# Designing a minibinder against a LytTR-type domain

The target is an HTH LytTR-type domain-containing protein from Paenibacillus.

Target sequence: MYVSVTRSVEGIGMESIHVDDILFLETSQSRILVHTKDGVYYVPNTLERWMRAFGSIGQQFEMVDRCSIANLNRVRRIDPVWCRLYFDDNPSEGAKPCNVARSHYRKVANKIEEIRKA

Starting binder: NDEERVRRIKEAFLRLVLEEDEEAKKERKVLLREVEAFLKNPNLKPKDRKYLEKMKKDLEELIEEDEQ

Here is the predicted structure of the unmutated complex.
């Protein structure tokens, strides 16, 4: 499944990326950033709309912060000390972490364990 | 088959929910009718029915917002 994104905040440089390549989305300065291993892209709408849409198609995205949703299927390592999700097996080499609010951590960690058991 | 129809509907839904152009707004109504017709299939797997019901609700909300 593919998502239309842009390379700039102005909406220039339309591209299609695969949903499975998305690591996490976040709001920054009233924009939605889409994080992949290859870079950062921009999309319209709200995080709430995106999370509901992903849920309706069975993609395992979860609100991890008031400003972020993470693709739980892409999580490779969880850091309970710093409340971070890592999407790489070797996070010390250009790791792109997703911060998890402490209030959300247990719910998020439990859902990741459920996905791994399935 | 039903599995391919479910996959195609999911792909259309994701594109149409997240795109804001006027063509997408018109196509949301078409997709809603397709989802409603498919929900009448008594042989739908429970998980597919669950996802289609969520899609129906989301499309109905988007269409209402489009008409404001």
């Amino acid at each position: 499944m593919y998502v239309s994104v842009t390379r700039s905040v102005e909406g220039i440089g339309m591209e299609s990326i695969h949903v499975d390549d998305i690591l996490f989305l976040e709001t920054s300065q009233s924009r939605i950033l889409v994080h992949t291993k290859d870079g950062v892209y921009y999309v319209p709408n709200t995080l709430e709309r995106w999370m509901r849409a992903f849920g309706s198609i069975g993609q395992q995205f979860e609100m991890v912060d008031r400003c972020s949703i993470a693709n739980l299927n892409r999580v490779r390592r969880i850091d309970p000390v710093w409340c971070r999700l890592y999407f790489d097996d070797n996070p010390s080499e250009g790791a792109k972490p997703c911060n998890v609010a402490r209030s959300h951590y247990r719910k998020v960690a439990n859902k990741i364990e459920e996905i791994r058991k399935a | 088959n039903d599995e391919e129809r479910v996959r195609r509907i999911k792909e259309a839904f994701l594109r149409l929910v997240l795109e804001e152009d006027e063509e997408a707004k018109k196509e949301r109504k078409v997709l809603l009718r397709e989802v409603e017709a498919f929900l009448k299939n008594p042989n739908l797997k429970p998980k597919d029915r669950k996802y289609l019901e969520k899609m129906k609700k989301d499309l109905e909300e988007l269409i209402e917002e489009d008409e404001q």

Every structure and binding outcome here is a computed prediction, not a measurement.

## 1. R7M

Problem: With the starting binder as the reference, what does R7M do in its first helix?

Solution: Predicted binding is essentially unchanged. Arg7 has no consistent partner, whereas methionine rests against the target's Met1. The added contact brings no clear benefit, and the reference stays.

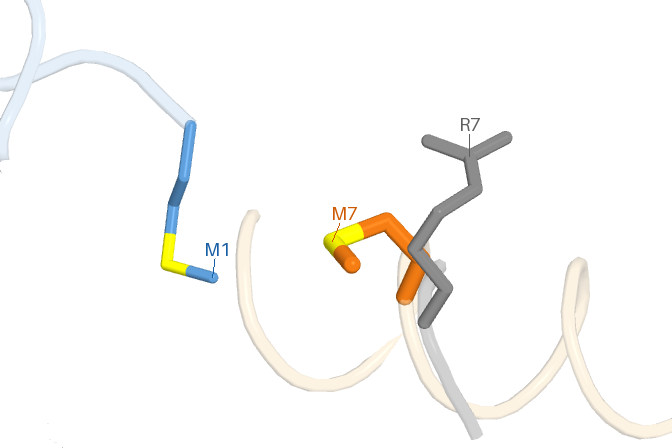
R7M beside the target's Met1, with the old side chain in gray, the new one in orange and target residues in blue. Each close-up shows one of several predicted models, with close polar atoms joined by dashes; a bond that most other predictions lack is treated as absent in the text.

## 2. K10I

Problem: How does K10I, a turn further along the helix, compare?

Solution: The candidate ranks lower. Lys10 lies against the target's Met1 and Ile57 and hydrogen-bonds to the Ile57 backbone. With isoleucine, the binder cannot be placed reliably. A nonpolar side chain cannot supply that bond, which may explain the drop.

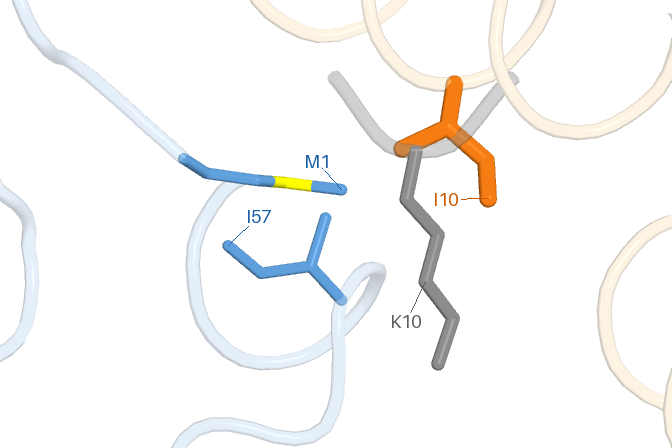
K10I with the target's Met1 and Ile57.

## 3. E19I

Problem: What follows from E19I, in the loop after the first helix?

Solution: It is predicted to be neutral and is not kept. Glu19 makes no lasting contact, and isoleucine only grazes the target's Ser4 and Pro44, while the binder's Phe13 loses touch with target Ile57. Position 19 seems too peripheral to reward a hydrophobic side chain.

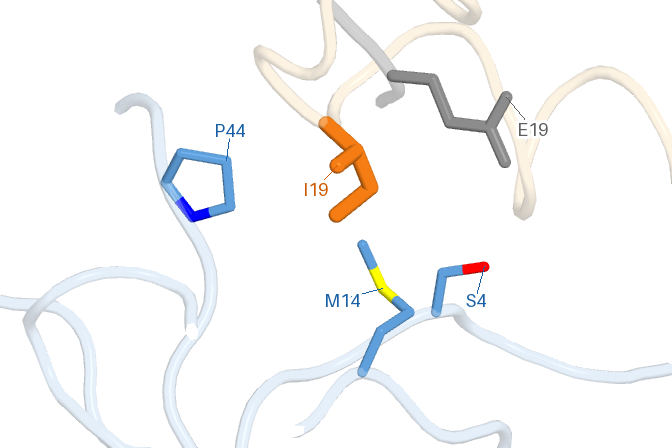
E19I with the target's Ser4, Met14 and Pro44.

## 4. K54Q

Problem: In the third helix, K54Q trades a charge for an amide. What is the effect?

Solution: Predicted binding is reduced. Lys54 leans on the target's Ser56, and the glutamine candidate has no dependable binding mode. Lysine's reach or charge may matter, but this modest contact does not settle which.

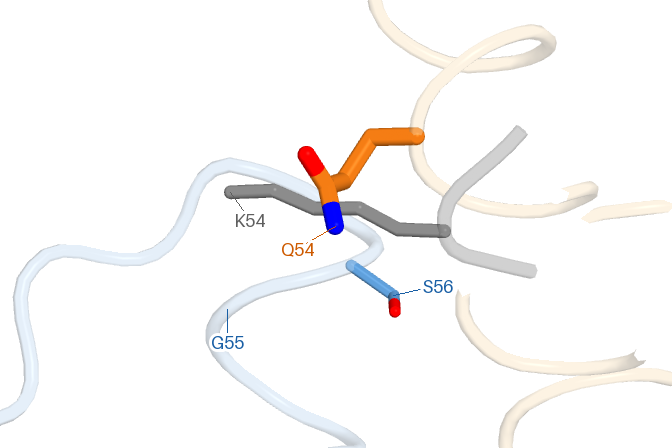
K54Q with the target's Gly55 and Ser56.

## 5. E20S

Problem: What happens when E20S shortens a loop side chain?

Solution: The candidate ranks about level with the reference, which stays. Glu20's hydrogen bond to target Asn45 disappears, and serine finds no regular partner. The binder's Leu18 gains contacts with the target's Ser4, Val43 and Pro44, while its Phe13 and Val17 leave target Ile57 and Arg49, respectively. These shifts may offset each other.

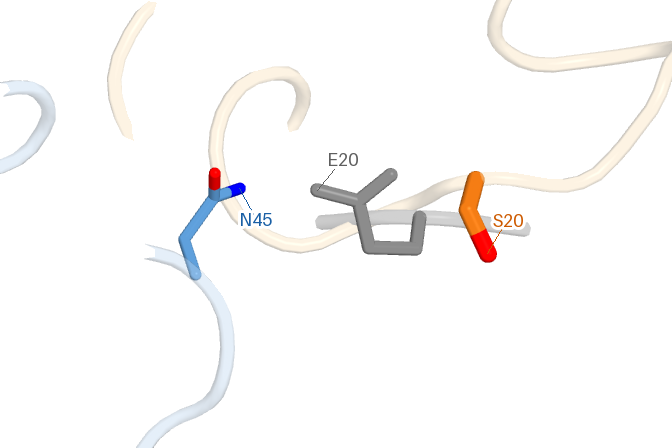
E20S with the target's Asn45.

## 6. Y51P

Problem: How does the third helix respond to Y51P?

Solution: The substitution is predicted to be deleterious. Tyr51 sits against the target's Gly58, but with proline the complex becomes uncertain. Losing the tyrosine side chain is a likely cost, and proline may also distort the helix.

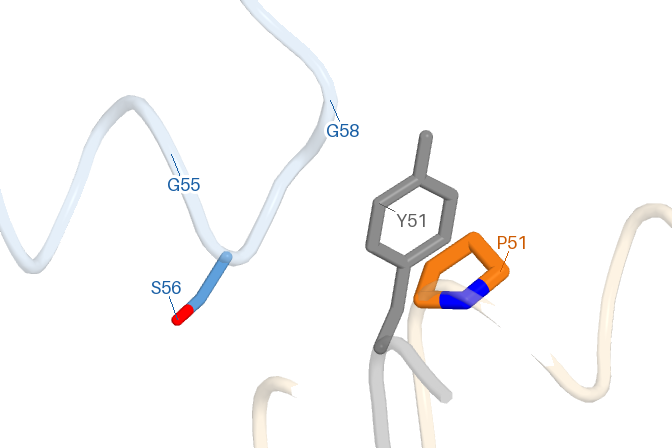
Y51P with the target's Gly55, Ser56 and Gly58.

## 7. E11Q

Problem: E11Q turns an acid in the first helix into its amide. Does it matter?

Solution: Predicted binding is improved, and this candidate becomes the reference. Glu11 only brushes the target's Met1. Glutamine settles against Met1 and Tyr2 and hydrogen-bonds to the Tyr2 backbone. Unlike a carboxylate, an amide can donate a hydrogen bond as well as accept one, which plausibly suits this strand.

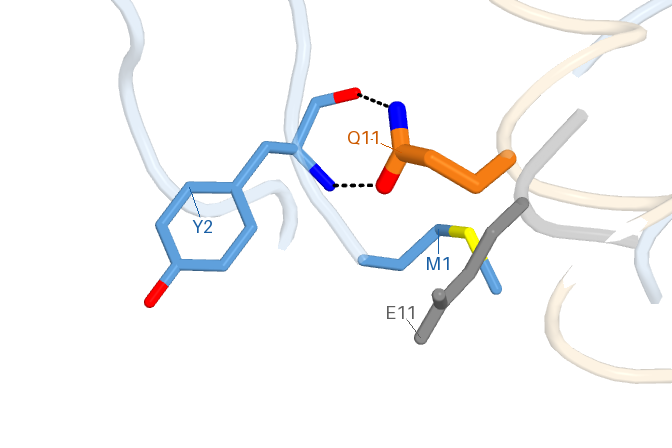
E11Q with the target's Met1 and Tyr2.

## 8. K54W

Problem: With Gln11 in place, what does the large ring of K54W do?

Solution: The candidate ranks worse and is set aside. Lysine's contact with target Ser56 gives way to an uncertain binding arrangement. Glutamine and tryptophan both fall short, suggesting a preference for a long, flexible, positive side chain.

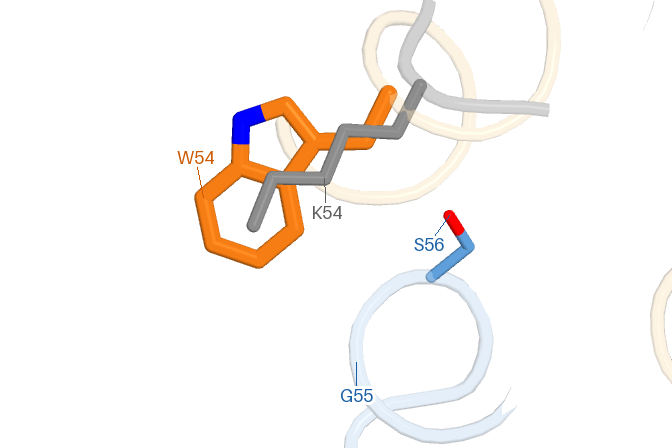
K54W with the target's Gly55 and Ser56.

## 9. Q11L

Problem: How does the nonpolar side chain of Q11L compare with the amide?

Solution: The modelled interaction gets much weaker. Gln11 touches the target's Met1 and Tyr2 and bonds to the Tyr2 backbone, whereas leucine yields no trustworthy complex. Glutamine's advantage over glutamate therefore seems to depend on its amide, beyond simply removing a charge.

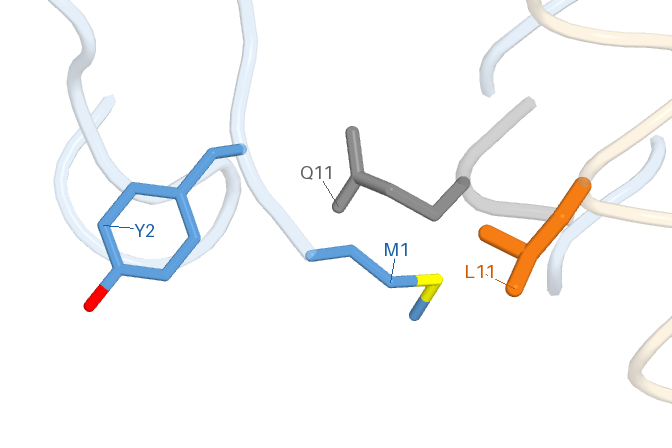
Q11L with the target's Met1 and Tyr2.

## 10. Y51L

Problem: Y51L installs a residue that favors helices. What results?

Solution: Predicted binding is reduced. In the current reference, Tyr51 spans the target's Ser56, Ile57 and Gly58, and leucine leaves the binder's placement in doubt. Helix disruption alone is thus unlikely to explain the proline result; tyrosine itself appears to contribute.

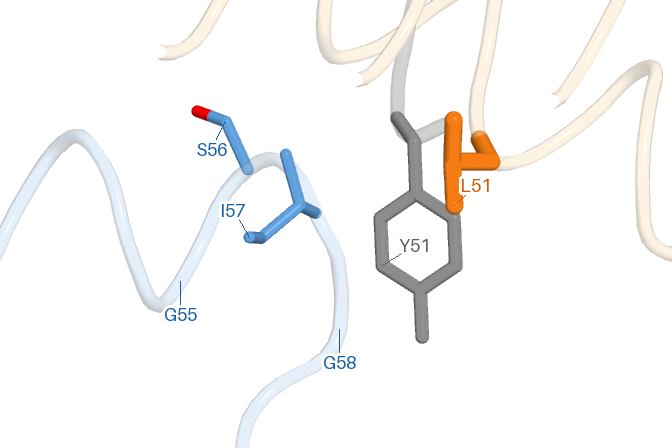
Y51L with the target's Gly55, Ser56, Ile57 and Gly58.

## 11. E61R

Problem: What comes of reversing a charge in the third helix with E61R?

Solution: The change is predicted to be neutral, so Glu61 stays. Its salt bridge with target Arg52 is replaced by two arginines in contact, their like charges close together. Meanwhile, the binder's Glu20 gains a salt bridge with target Arg49, and the binder's Arg28 approaches that same positive residue. The new bridge may compensate for the lost one.

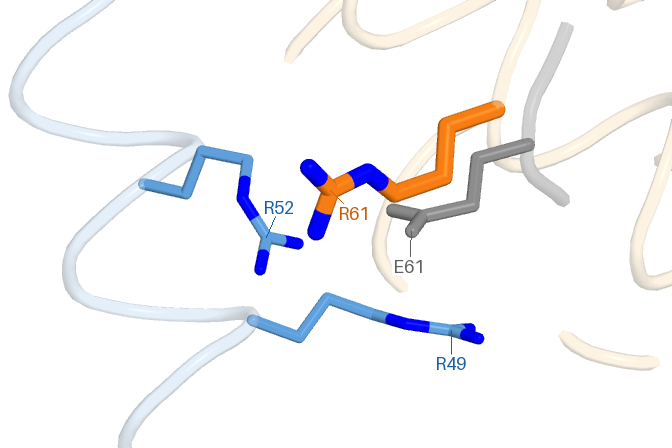
E61R with the target's Arg49 and Arg52.

## 12. E20K

Problem: How does a charge reversal in the loop, E20K, fare?

Solution: Predicted binding is about the same, and the reference stands. Here Glu20 only skims target Asn45, and lysine has no persistent contact. The binder's Leu18 picks up the target's Ser4 and Pro44, while its Phe13 loses target Ile57. In this reference, position 20 appears to contribute little.

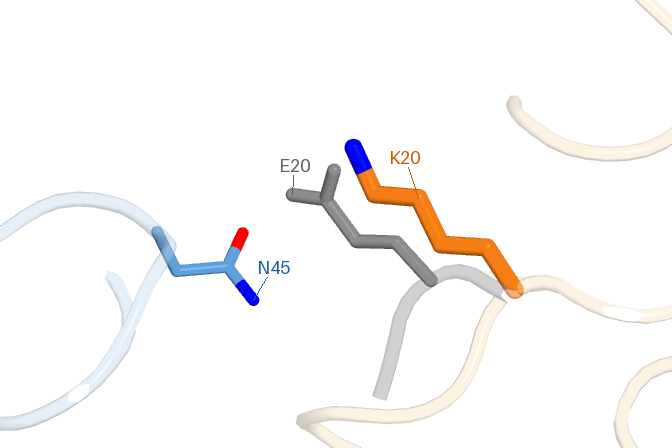
E20K with the target's Asn45.

## 13. L18I

Problem: L18I swaps one isomer for another at the end of the first helix. What changes?

Solution: The modelled interaction gets much stronger, making this the new reference. Leu18 touches the target's Asn45, Arg49 and Trp50. Isoleucine keeps these, adds Pro44, and hydrogen-bonds to Asn45 through its own backbone. The binder's Val17 also gains a backbone hydrogen bond to target Arg49, and its Glu20 forms a salt bridge there, although its Arg28 brings a like charge nearby. Branching closer to the backbone probably seats the helix end better, letting several polar contacts form together.

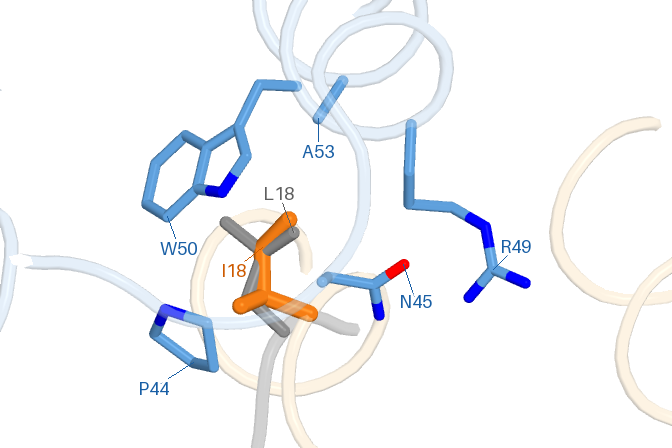
L18I with the target's Pro44, Asn45, Arg49, Trp50 and Ala53.

## 14. E20D

Problem: With Ile18 carried forward, what does the shorter acid of E20D do?

Solution: The candidate ranks lower. Both acids hydrogen-bond to the target's Asn45 and form a salt bridge with its Arg49, so the contacts do not explain the difference. Serine and lysine were tolerated before Ile18 arrived; length may matter only now that this position is engaged.

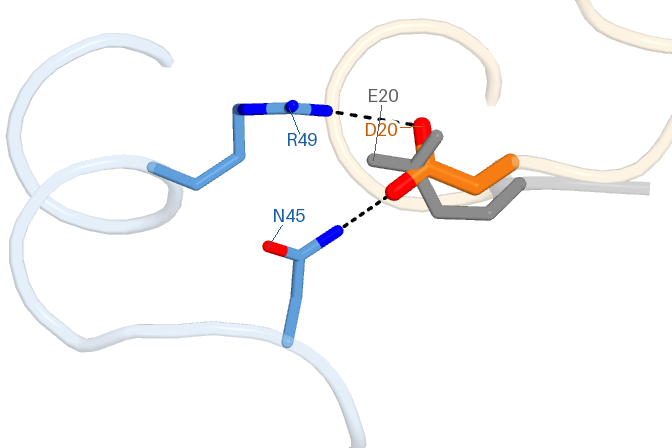
E20D with the target's Asn45 and Arg49.

## 15. K10R

Problem: K10R keeps the positive charge but changes the group carrying it. How does it rank?

Solution: It ranks far worse. Like lysine, arginine contacts the target's Met1 and Ile57 and bonds to the Ile57 backbone. Elsewhere, the binder's Ile18, Tyr51 and Asp58 lose packing against target Asn45, Ile57 and Arg52, respectively, while its Leu14 gains target Ala53 and its Glu65 pairs with target Arg52. The bulkier tip may shift the binder. Together with isoleucine, this suggests that both shape and hydrogen bonding count here.

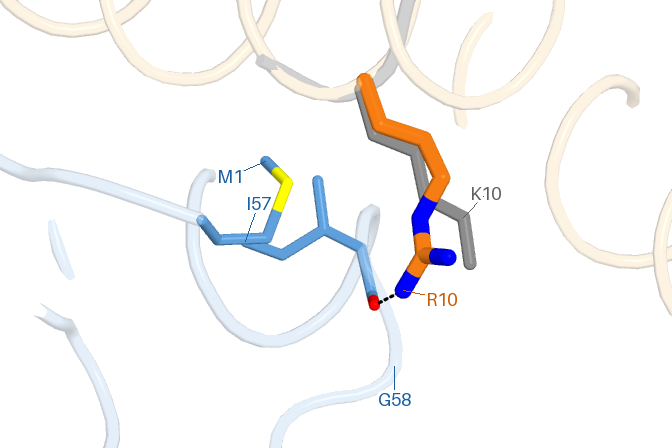
K10R with the target's Met1, Ile57 and Gly58.

## 16. Y51F

Problem: What is the effect of removing a hydroxyl with Y51F?

Solution: Predicted binding is sharply reduced. Tyr51 rests on the target's Ile57 and Gly58, while phenylalanine makes only glancing contact with Ser56 and Ile57. The binder's Lys10 loses its hydrogen bond to target Ile57, and its Phe13 leaves target Ala53 and Ile57, although its Glu65 gains a salt bridge with target Arg52. All the replacements tried at 51 lack the hydroxyl, so it may help organize this region, though no direct hydrogen bond from it to the target appears.

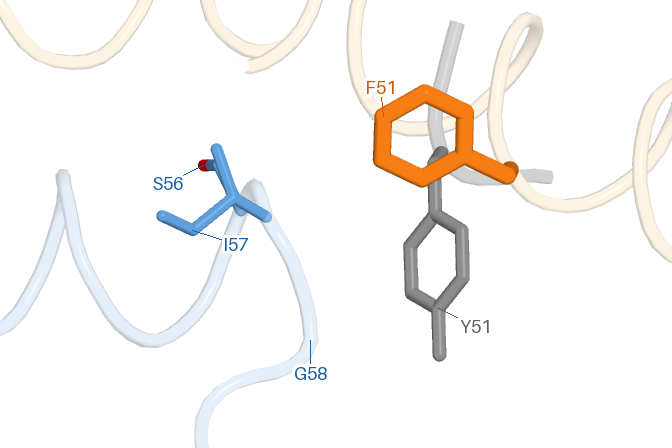
Y51F with the target's Ser56, Ile57 and Gly58.

## 17. D58M

Problem: D58M replaces an acid in the third helix with a flexible, nonpolar side chain. What follows?

Solution: It is predicted to be beneficial and becomes the reference. Asp58 touches target Arg52, forms a salt bridge with it and hydrogen-bonds to target Ser56. Methionine gives up those polar bonds to lie across the target's Arg49, Arg52 and Ala53, while the binder's Val17 loses packing against Arg49 and Ala53. Covering the alanine and the arginines' hydrocarbon stems plausibly outweighs polar bonds that compete with water.

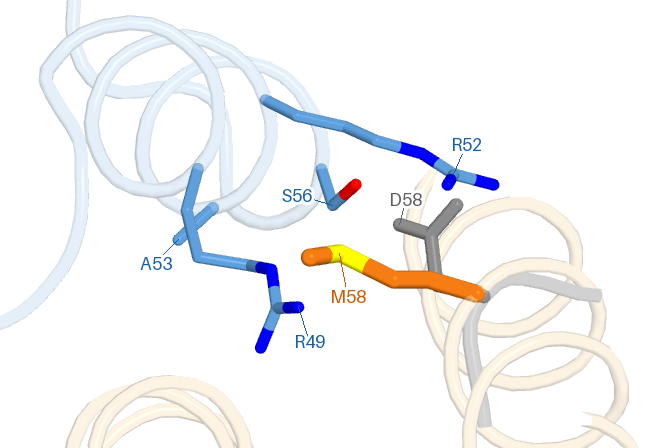
D58M with the target's Arg49, Arg52, Ala53 and Ser56.

## The resulting design

The best design carries E11Q, L18I and D58M. It ranks far higher than the start, and its interface is predicted with confidence.

Final sequence: NDEERVRRIKQAFLRLVIEEDEEAKKERKVLLREVEAFLKNPNLKPKDRKYLEKMKKMLEELIEEDEQ

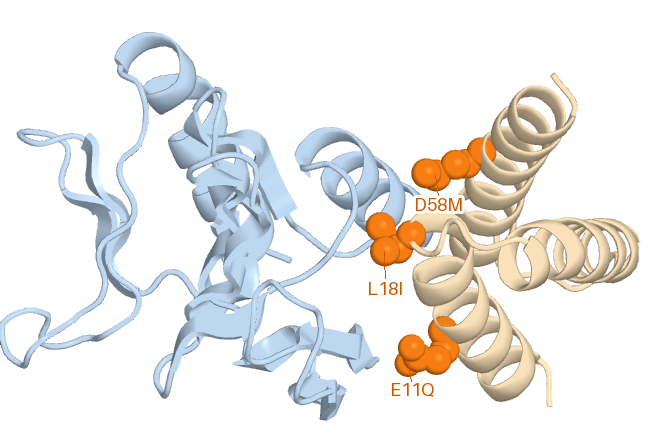
The whole final complex, with the target in pale blue, the binder in pale orange and the side chains that differ from the start as orange spheres.

## What this target wants from a binder

The predictions favor a binder whose first and third helices cover the target helix from Arg49 to Ile57. Nonpolar contact comes from the binder's Phe13, Leu14, Ile18, Met55 and Met58. Of these, only 18 and 58 were varied: a beta-branched side chain suits the patch by target Pro44 and Trp50, and a long, flexible one suits the surface by target Ala53.

The predictions also favor polar groups that reach the target's backbone, with binder Lys10 bonding to target Ile57 and binder Gln11 to target Tyr2. Tyrosine is preferred at binder position 51 and lysine at 54. Glutamates at 20 and 61 pair with the target's Arg49 and Arg52, although the charge at 61 appears dispensable.

The substitutions to avoid, according to these predictions, are nonpolar ones at 10 and 11, and the seemingly conservative K10R, Y51F and, alongside Ile18, E20D. Extra hydrophobic contact at peripheral positions 7 and 19 offers little.